# Fitting a nanobody to a Rhizobacter isomerase

A binder at this site on 5-carboxymethyl-2-hydroxymuconate isomerase, from an unclassified Rhizobacter, faces mixed chemistry. Charged arginines and carboxylates lie beside nonpolar leucines and alanines on a largely helical surface. Covering nonpolar groups is generally favorable, but charged groups need new partners when they lose their water.

Target sequence: MPVERMMRAVHDAALASELFTVGDVKIRVLVHEHSLVGGINADFVHVFAYVLTGRSEAERKTLSAGIVRGLAALMPAVQAVSCDVREMDRATFSNRRNAGID

Starting nanobody (VHH) sequence: QVQLVETGGGLVQPGGSLRLSCTASGFEFNSFAMTWYRQAPGKQRELVAVIGADGGKTNYTDSVRGRFTISRDNTKNMVYLQMNSLKPEDTAVYYCNVAFDSSWGQGTQVTVSS

Predicted starting complex, target first:
């Protein structure tokens, strides 16, 4: 499965969560050559979704569930598909604008 | 084979309305989010709107929020874009898309001018 399709599926699901403005969703993929699932050579997909603090647990669950549904629909033969939502501390998060570069 | 066919474009005056339609075939339509993109002459293609697989959740680029509405009919394999309060800046070729398909159709031209 081309990684471009996987990135678009995650992107579309993240936007459909209604938690982000369009320009704020950034996605990258790392492909591993070797993997085991249950001791057997098999593919799996796991997504780390990093969001700033301020979203409820229910909103974060909606995001992770939407991402898993989108990937599962794209890759029905891949049984192990998961997404974890991690919070970034807003007080210590920096970007170009709040660091005074823009 | 995946096919996405856009219709409904045309020439309209500023402040007018148009409704775009996209007919989808060749995949399990109900399982995927659907998107509308647009491309103005000399510009990169940009996302306009997204709708989740069950039709309950949507998102929009800021320049169209409040003016455009994406919807879908999963019984007809159709996705729609209702465009209200059209501006000259909305002039573009509009495309529908699904992550499953990496190709682009012909699109439908929307021209907003007086």
């Amino acid at each position: 499965m081309p990684v471009e399709r996987m990135m678009r599926a995650v992107h579309d699901a993240a936007l459909a969560s209604e938690l982000f403005t369009v320009g704020d969703v950034k996605i990258r993929v790392l492909v591993h050559e070797h993997s085991l699932v249950g001791g057997i050579n098999a593919d799996f997909v796991h997504v780390f979704a990093y969001v700033l603090t301020g979203r409820s647990e229910a909103e974060r669950k909606t995001l992770s569930a939407g991402i898993v549904r989108g990937l599962a629909a794209l890759m029905p033969a891949v049984q192990a598909v998961s997404c974890d939502v991690r919070e970034m501390d807003r007080a210590t998060f920096s970007n170009r604008r709040n660091a005074g570069i823009d | 084979q995946v096919q996405l066919v856009e219709t409904g474009g045309g020439l309209v005056q500023p402040g007018g309305s148009l409704r775009l339609s996209c007919t989808a075939s060749g995949f399990e339509f109900n399982s995927f989010a659907m998107t509308w993109y647009r491309q103005a002459p000399g510009k990169q293609r940009e996302l306009v709107a997204v709708i989740g697989a069950d039709g309950g959740k949507t998102n929009y680029t800021d320049s169209v929020r409040g003016r455009f509405t994406i919807s879908r009919d999963n019984t007809k394999n159709m996705v729609y874009l209702q465009m209200n309060s059209l501006k000259p800046e909305d002039t573009a070729v509009y495309y529908c898309n699904v992550a499953f398909d990496s190709s682009w159709g012909q699109g439908t031209q929307v021209t907003v001018s007086s």

All structures and binding effects described here are computed, not measured. Residues are numbered sequentially along each chain, not by an antibody scheme. Each mutant is made from and compared with the current lead, initially the starting nanobody.

## 1. F32T and T58V

Say we engineer F32T and T58V into the binder. Gain, loss, or no real change in binding?

A large predicted loss. In the lead, CDR1 Phe32 rests against the target's Ala73 and Leu74, while the backbone of CDR2 Thr58 hydrogen-bonds to target Glu18. The mutant cannot be placed reliably. Losing the aromatic ring is a plausible cause, but the two effects cannot be separated.

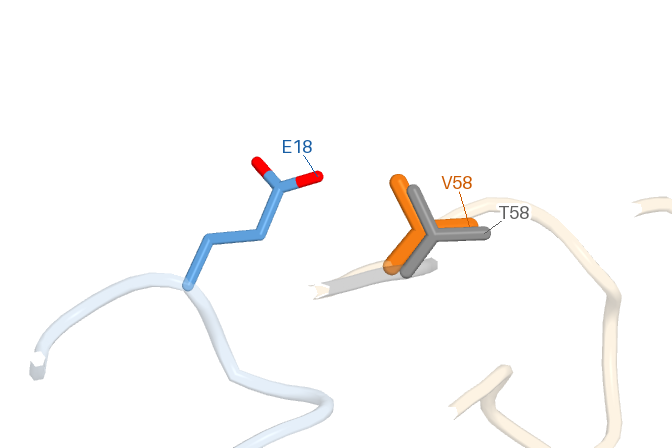
T58V beside target Glu18, with the old side chain in gray, the new one in orange and the target in blue. Only one of the repeated predictions is pictured each time, with dashes for its possible hydrogen bonds; the text follows the consensus of the predictions, so the two can differ.

## 2. S102R

Does S102R damage binding to the target?

It does; predicted binding suffers badly. CDR3 Ser102 only grazes the target's Arg5 and Arg8, and with arginine here no dependable complex emerges. A long, positive side chain may be repelled by those like charges.

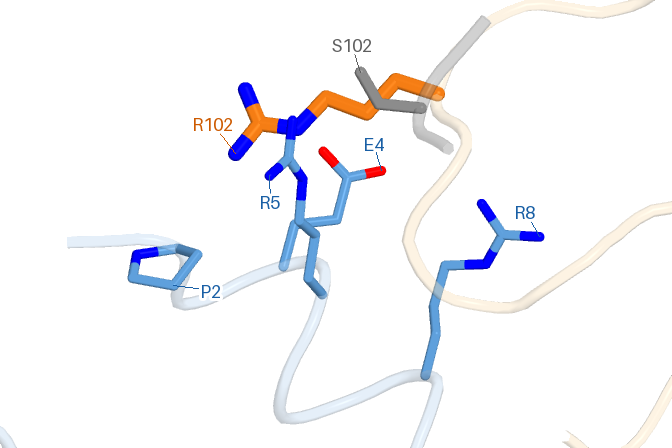
S102R with target Pro2, Glu4, Arg5 and Arg8.

## 3. V98L and F100W

If built, would the mutant with V98L and F100W beat the current lead at binding?

Probably not; it is expected to fall far short. In the lead's CDR3, the backbones of Val98 and Phe100 hydrogen-bond to target Arg8 and Arg5, respectively, and the ring meets target Leu74. The mutant's placement is uncertain. Extra bulk at either position might disturb the loop.

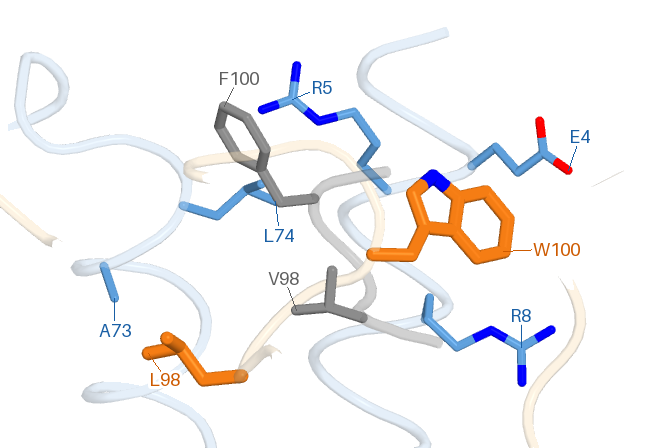
V98L and F100W with target Glu4, Arg5, Arg8, Ala73 and Leu74.

## 4. D101L

Say we introduce D101L. Does binding rise, fall or hold?

No real change is predicted, and the lead stays. CDR3 residue 101 hydrogen-bonds to target Arg8 through its backbone, as either aspartate or leucine, although binder Val98 loses its own bond to that arginine. The negative charge appears dispensable.

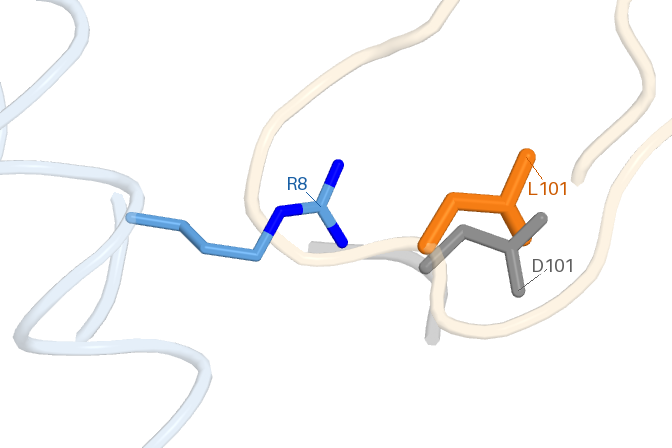
D101L beside target Arg8.

## 5. V50A

Does V50A harm binding?

It does; modelled binding drops sharply. CDR2 Val50 sits against target Asp12 and Leu15, whereas the alanine mutant finds no convincing position. Trimming the branched side chain probably removes useful packing against the helix.

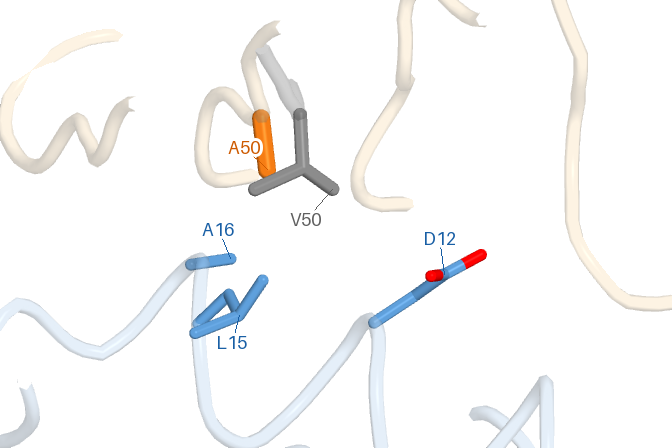
V50A with target Asp12, Leu15 and Ala16.

## 6. A33V

Would an A33V mutant bind better than the current lead?

Most likely, yes; predicted binding improves, and A33V is carried forward. CDR1 Ala33 scarcely reaches target Asp12, while valine packs against both Asp12 and Ala16. The larger side chain seems to fill spare room, outweighing the loss of binder Val98's backbone bond to target Arg8.

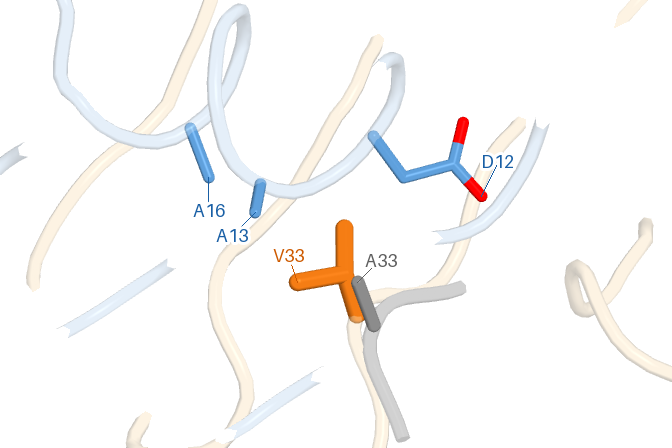
A33V with target Asp12, Ala13 and Ala16.

## 7. N97H and A99L

Suppose we make N97H and A99L together. Gain, loss or little change?

A large computed loss. In the lead's CDR3, Asn97 hydrogen-bonds to target Arg8, and Ala99 nestles against target Arg8 and Ala9. The mutant yields no trustworthy arrangement. Both replacements are bigger, and either could crowd the arginine.

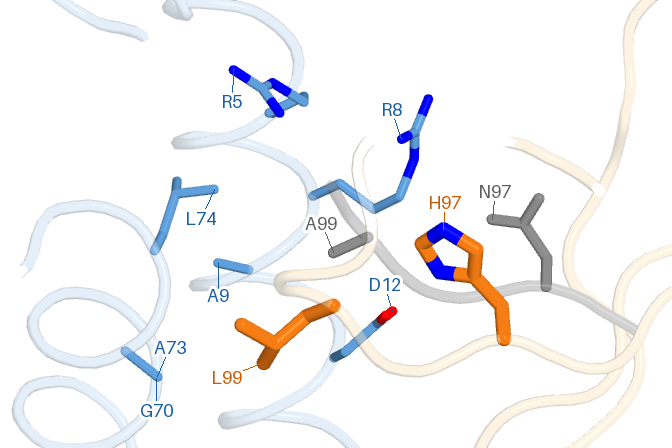
N97H and A99L with target residues including Arg5, Arg8, Ala9 and Asp12.

## 8. N59M and N97D

Do N59M and N97D damage binding?

They do; predicted binding suffers greatly. CDR2 Asn59 hydrogen-bonds to the backbone of target Leu15 and Phe20 and leans on Leu15, while binder Asn97 bonds to target Arg8. Methionine cannot reproduce an amide's hydrogen bonds, and aspartate might seem suited to arginine, but without a reliable mutant complex neither substitution's role is clear.

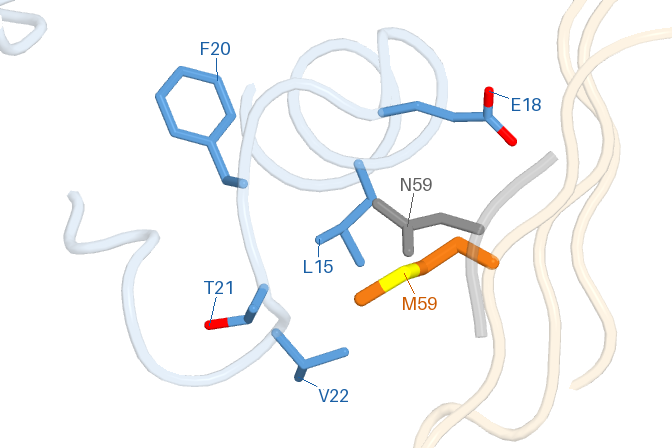
N59M with target Leu15, Glu18, Phe20, Thr21 and Val22.

## 9. T35K and N97W

If built, would a mutant with T35K and N97W outdo the current lead?

Probably not; its computed binding is far worse. CDR1 Thr35 lightly brushes target Asp12, and binder Asn97 hydrogen-bonds to target Arg8. Lysine could in principle pair with the aspartate, but the mutant has no well-defined placement. One or both large side chains may not fit.

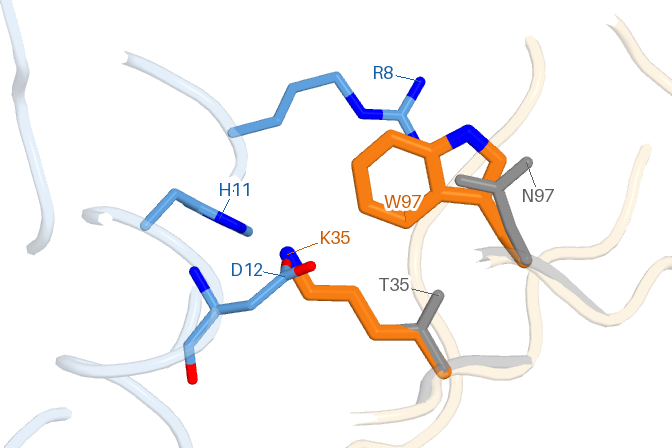
T35K and N97W, laid onto the earlier design's pose, with target Arg8, His11 and Asp12.

## 10. A53P

Say we engineer in A53P. Gain, loss or no real change?

A predicted gain, and A53P joins A33V in the lead. Neither alanine nor proline at this CDR2 position makes lasting contact with the target, so contacts do not explain the result. Proline restricts the backbone and may favor a useful loop shape.

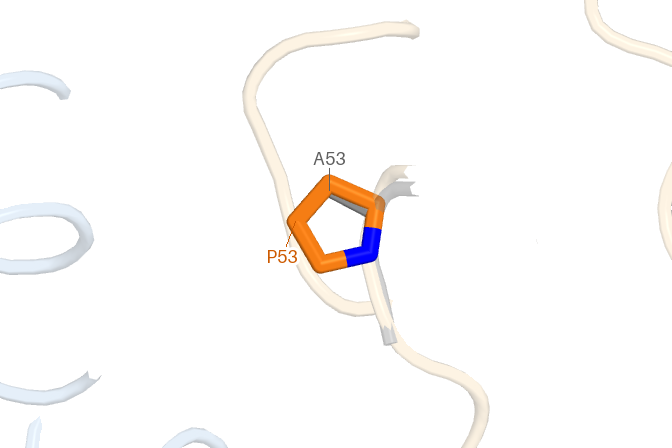
A53P, with no target residue close enough to be drawn.

## 11. D101N

Is D101N harmful to binding?

It is; modelled binding falls steeply. Residue 101 keeps its backbone bond to target Arg8, but binder Asn97 loses its hydrogen bond to that arginine. This indirect change may matter. Loss of charge alone is a poor explanation, since uncharged leucine is tolerated in the starting design.

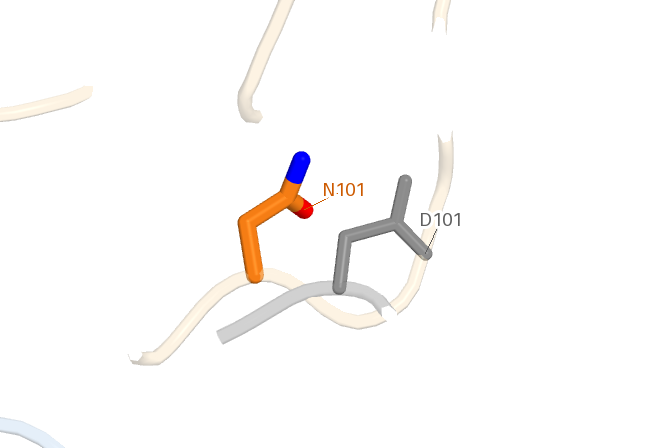
D101N, with no target residue near enough to be shown.

## 12. T35S and G56S

Would a mutant carrying T35S and G56S beat the current lead?

Probably not; it is predicted to fall short. Before and after, CDR1 residue 35 only skims target Asp12, as CDR2 residue 56 does target Glu18. Elsewhere, binder Tyr37 gains a hydrogen bond to Asp12, and binder Leu47 and Ser102 settle against target His11 and Arg5, respectively. These added contacts leave the decline unexplained.

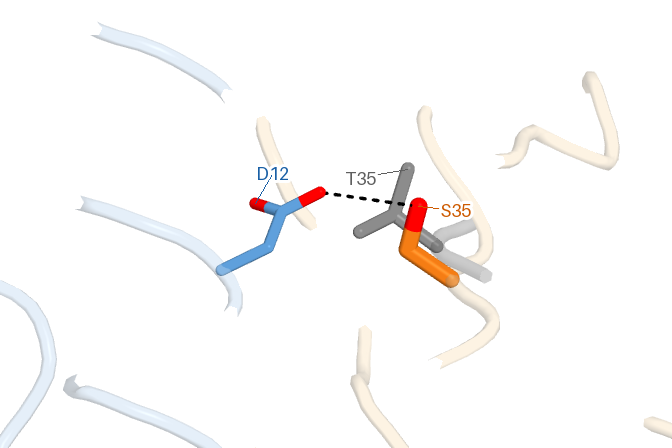
T35S beside target Asp12.

## 13. V33N and F100A

Suppose we introduce V33N and F100A. Does binding rise, fall or hold?

Predicted binding rises greatly, and both substitutions enter the lead. Binder Asn33 still packs against target Asp12 but gives up Ala16. Binder Ala100 loses the ring's contact with target Leu74 while retaining the backbone bond to Arg5.

Meanwhile, binder Val50 picks up packing against target Asp12, and binder Ser102 gains hydrogen bonds to target Glu4 and Arg5. A smaller residue 100 may let CDR3 seat better, and a polar residue 33 may suit the nearby aspartate, but neither can be credited alone.

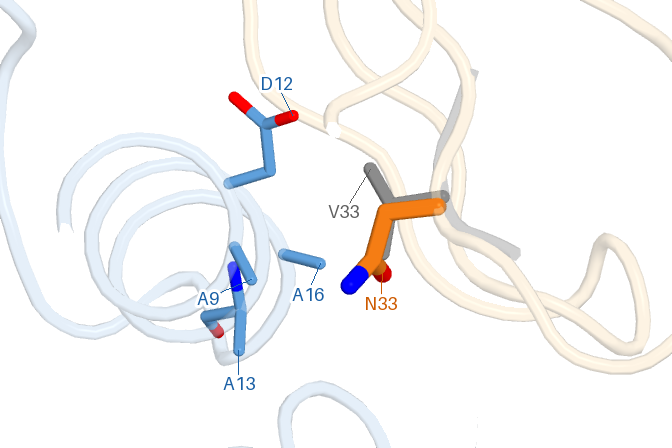
V33N with target Ala9, Asp12, Ala13 and Ala16.

## 14. F32L

Does F32L damage binding?

It does; computed binding weakens. Binder Phe32 spans target Ala73 and Leu74, whereas leucine reaches only Ala73. Binder Ala100 also loses its backbone bond to target Arg5. This patch seems to reward the ring's breadth as well as its nonpolar character.

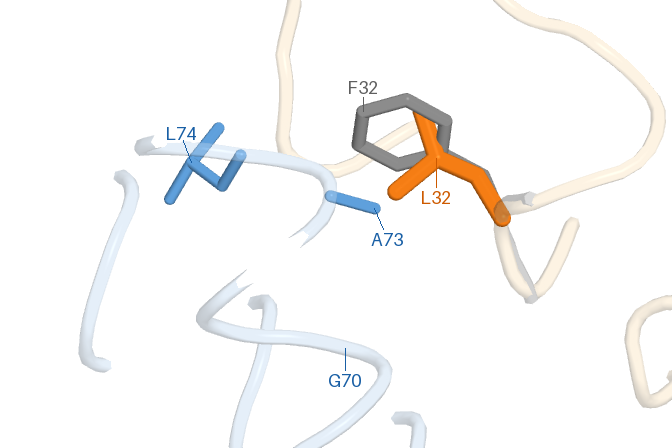
F32L with target Gly70, Ala73 and Leu74.

## 15. G52V

If built, would the G52V mutant surpass the current lead?

Probably not; it is expected to bind less well. CDR2 Gly52 hardly meets target Ala16. Valine makes fuller contact there, but binder Ser102 loses its hydrogen bond to target Glu4. The added bulk may shift the nanobody at a cost elsewhere.

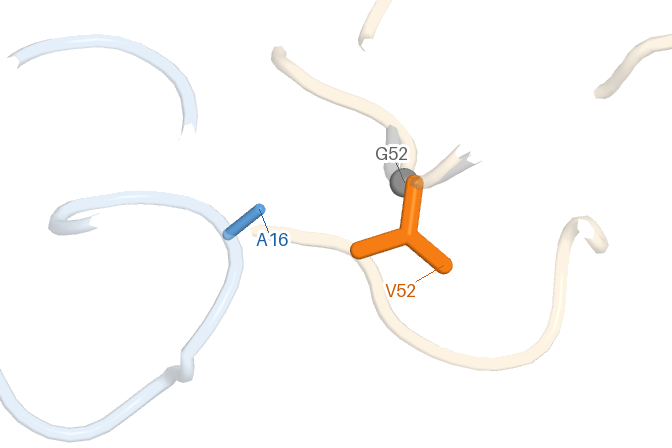
G52V beside target Ala16.

## 16. D101T

Say we make D101T. Gain, loss or no real change?

Essentially no change is predicted, so the lead keeps Asp101. Threonine preserves the backbone bond to target Arg8. This again suggests that the charge is unnecessary, although the asparagine result shows that side-chain identity can still matter.

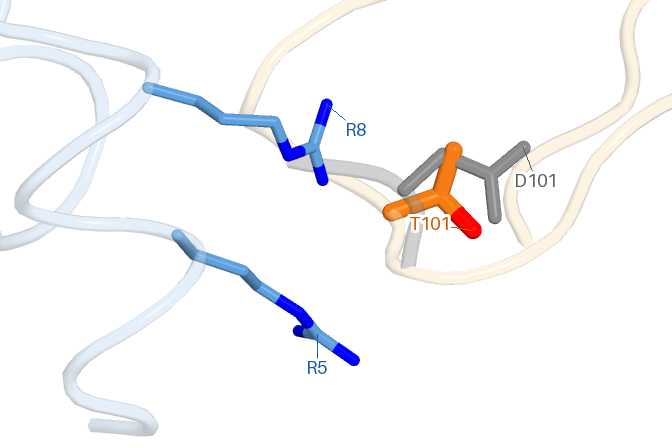
D101T with target Arg5 and Arg8.

## 17. N59L

Does N59L hurt binding?

It does; predicted binding suffers severely. Binder Asn59 touches target Leu15 and hydrogen-bonds to the backbone of Leu15 and Phe20, while the mutant cannot be positioned with confidence. Leucine is similar in size but lacks the amide, which points to those bonds as important.

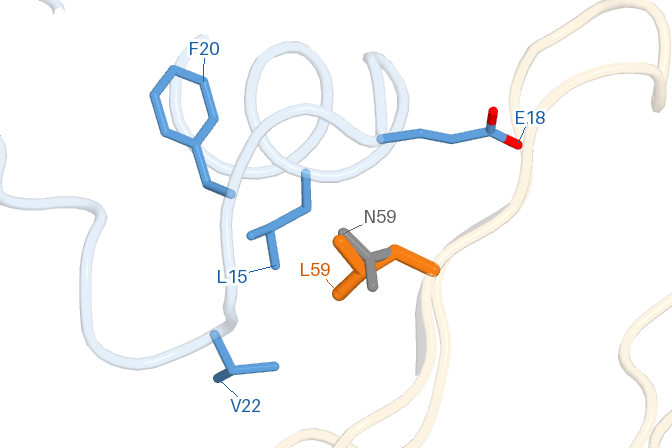
N59L with target Leu15, Glu18, Phe20 and Val22.

## 18. A99L

Would A99L on its own beat the current lead?

Probably not; modelled binding falls far short. Binder Ala99 fits against target Arg8 and Ala9, but leucine makes only glancing contact with Arg5, Arg8 and Leu74. Binder Val98 and Asp101 lose their backbone bonds to Arg8, and Ala100 loses its bond to Arg5. Leucine probably pushes CDR3 out of place, and new packing between binder Tyr37 and target Arg8 does not compensate.

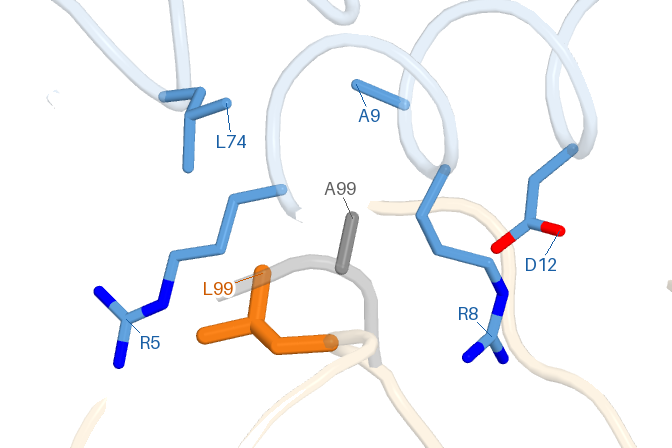
A99L with target Arg5, Arg8, Ala9, Asp12 and Leu74.

## 19. A99P

Suppose we engineer in A99P. Gain, loss or little change?

A predicted loss, so the lead keeps Ala99. Proline maintains the packing against target Arg8 and Ala9, but binder Ser102 loses its hydrogen bond to target Glu4. The compact ring may fit better than leucine while still constraining the loop unfavorably.

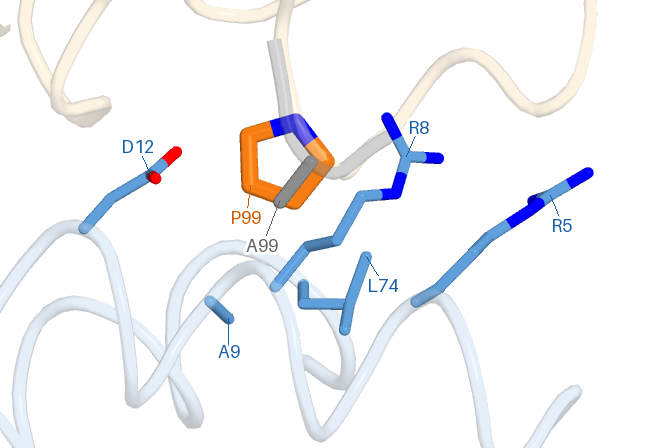
A99P with target Arg5, Arg8, Ala9, Asp12 and Leu74.

## The resulting design

The best design overall is mutant 13, which differs from the start by A33N, A53P and F100A. It is predicted to bind far better than the starting nanobody, and its interface is modelled with confidence.

Final sequence: QVQLVETGGGLVQPGGSLRLSCTASGFEFNSFNMTWYRQAPGKQRELVAVIGPDGGKTNYTDSVRGRFTISRDNTKNMVYLQMNSLKPEDTAVYYCNVAADSSWGQGTQVTVSS

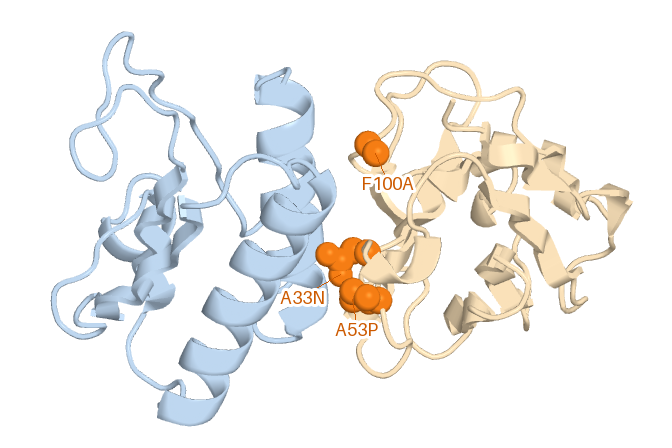
The whole final complex, with the target in pale blue, the binder in pale orange and the side chains that differ from the start as orange spheres.

## What this target wants from a binder

Along the target helix bearing Glu4, Arg5 and Arg8, the predictions favor a close-fitting CDR3 that hydrogen-bonds through Asn97, Ser102 and the backbone of residues 98, 100 and 101. Alanine is the preferred residue tried at binder position 99. Position 101 accepts aspartate, leucine or threonine, but fares poorly as asparagine.

Around target Asp12 through Val22, the models favor valine's bulk at binder position 50, glycine at 52 and an asparagine at 59 to engage the target's backbone. Framework Leu47 covers target Leu15 and Val22, and CDR2 Lys57 forms a salt bridge with target Glu18, though neither is tested by substitution. At target Ala73 and Leu74, the preferred partner is aromatic Phe32. The binder's Pro53 is favored without steady contact, and its Asn33 and Ala100 are favored as a pair.

The predictions argue against shrinking binder residues 32 or 50, enlarging 52 or 99, removing the amide at 59, or placing arginine at 102. Replacing Asn97 also looks risky, though it is changed only alongside other substitutions. Overall, they favor preserving snug packing and backbone hydrogen bonds over adding bulk or charge.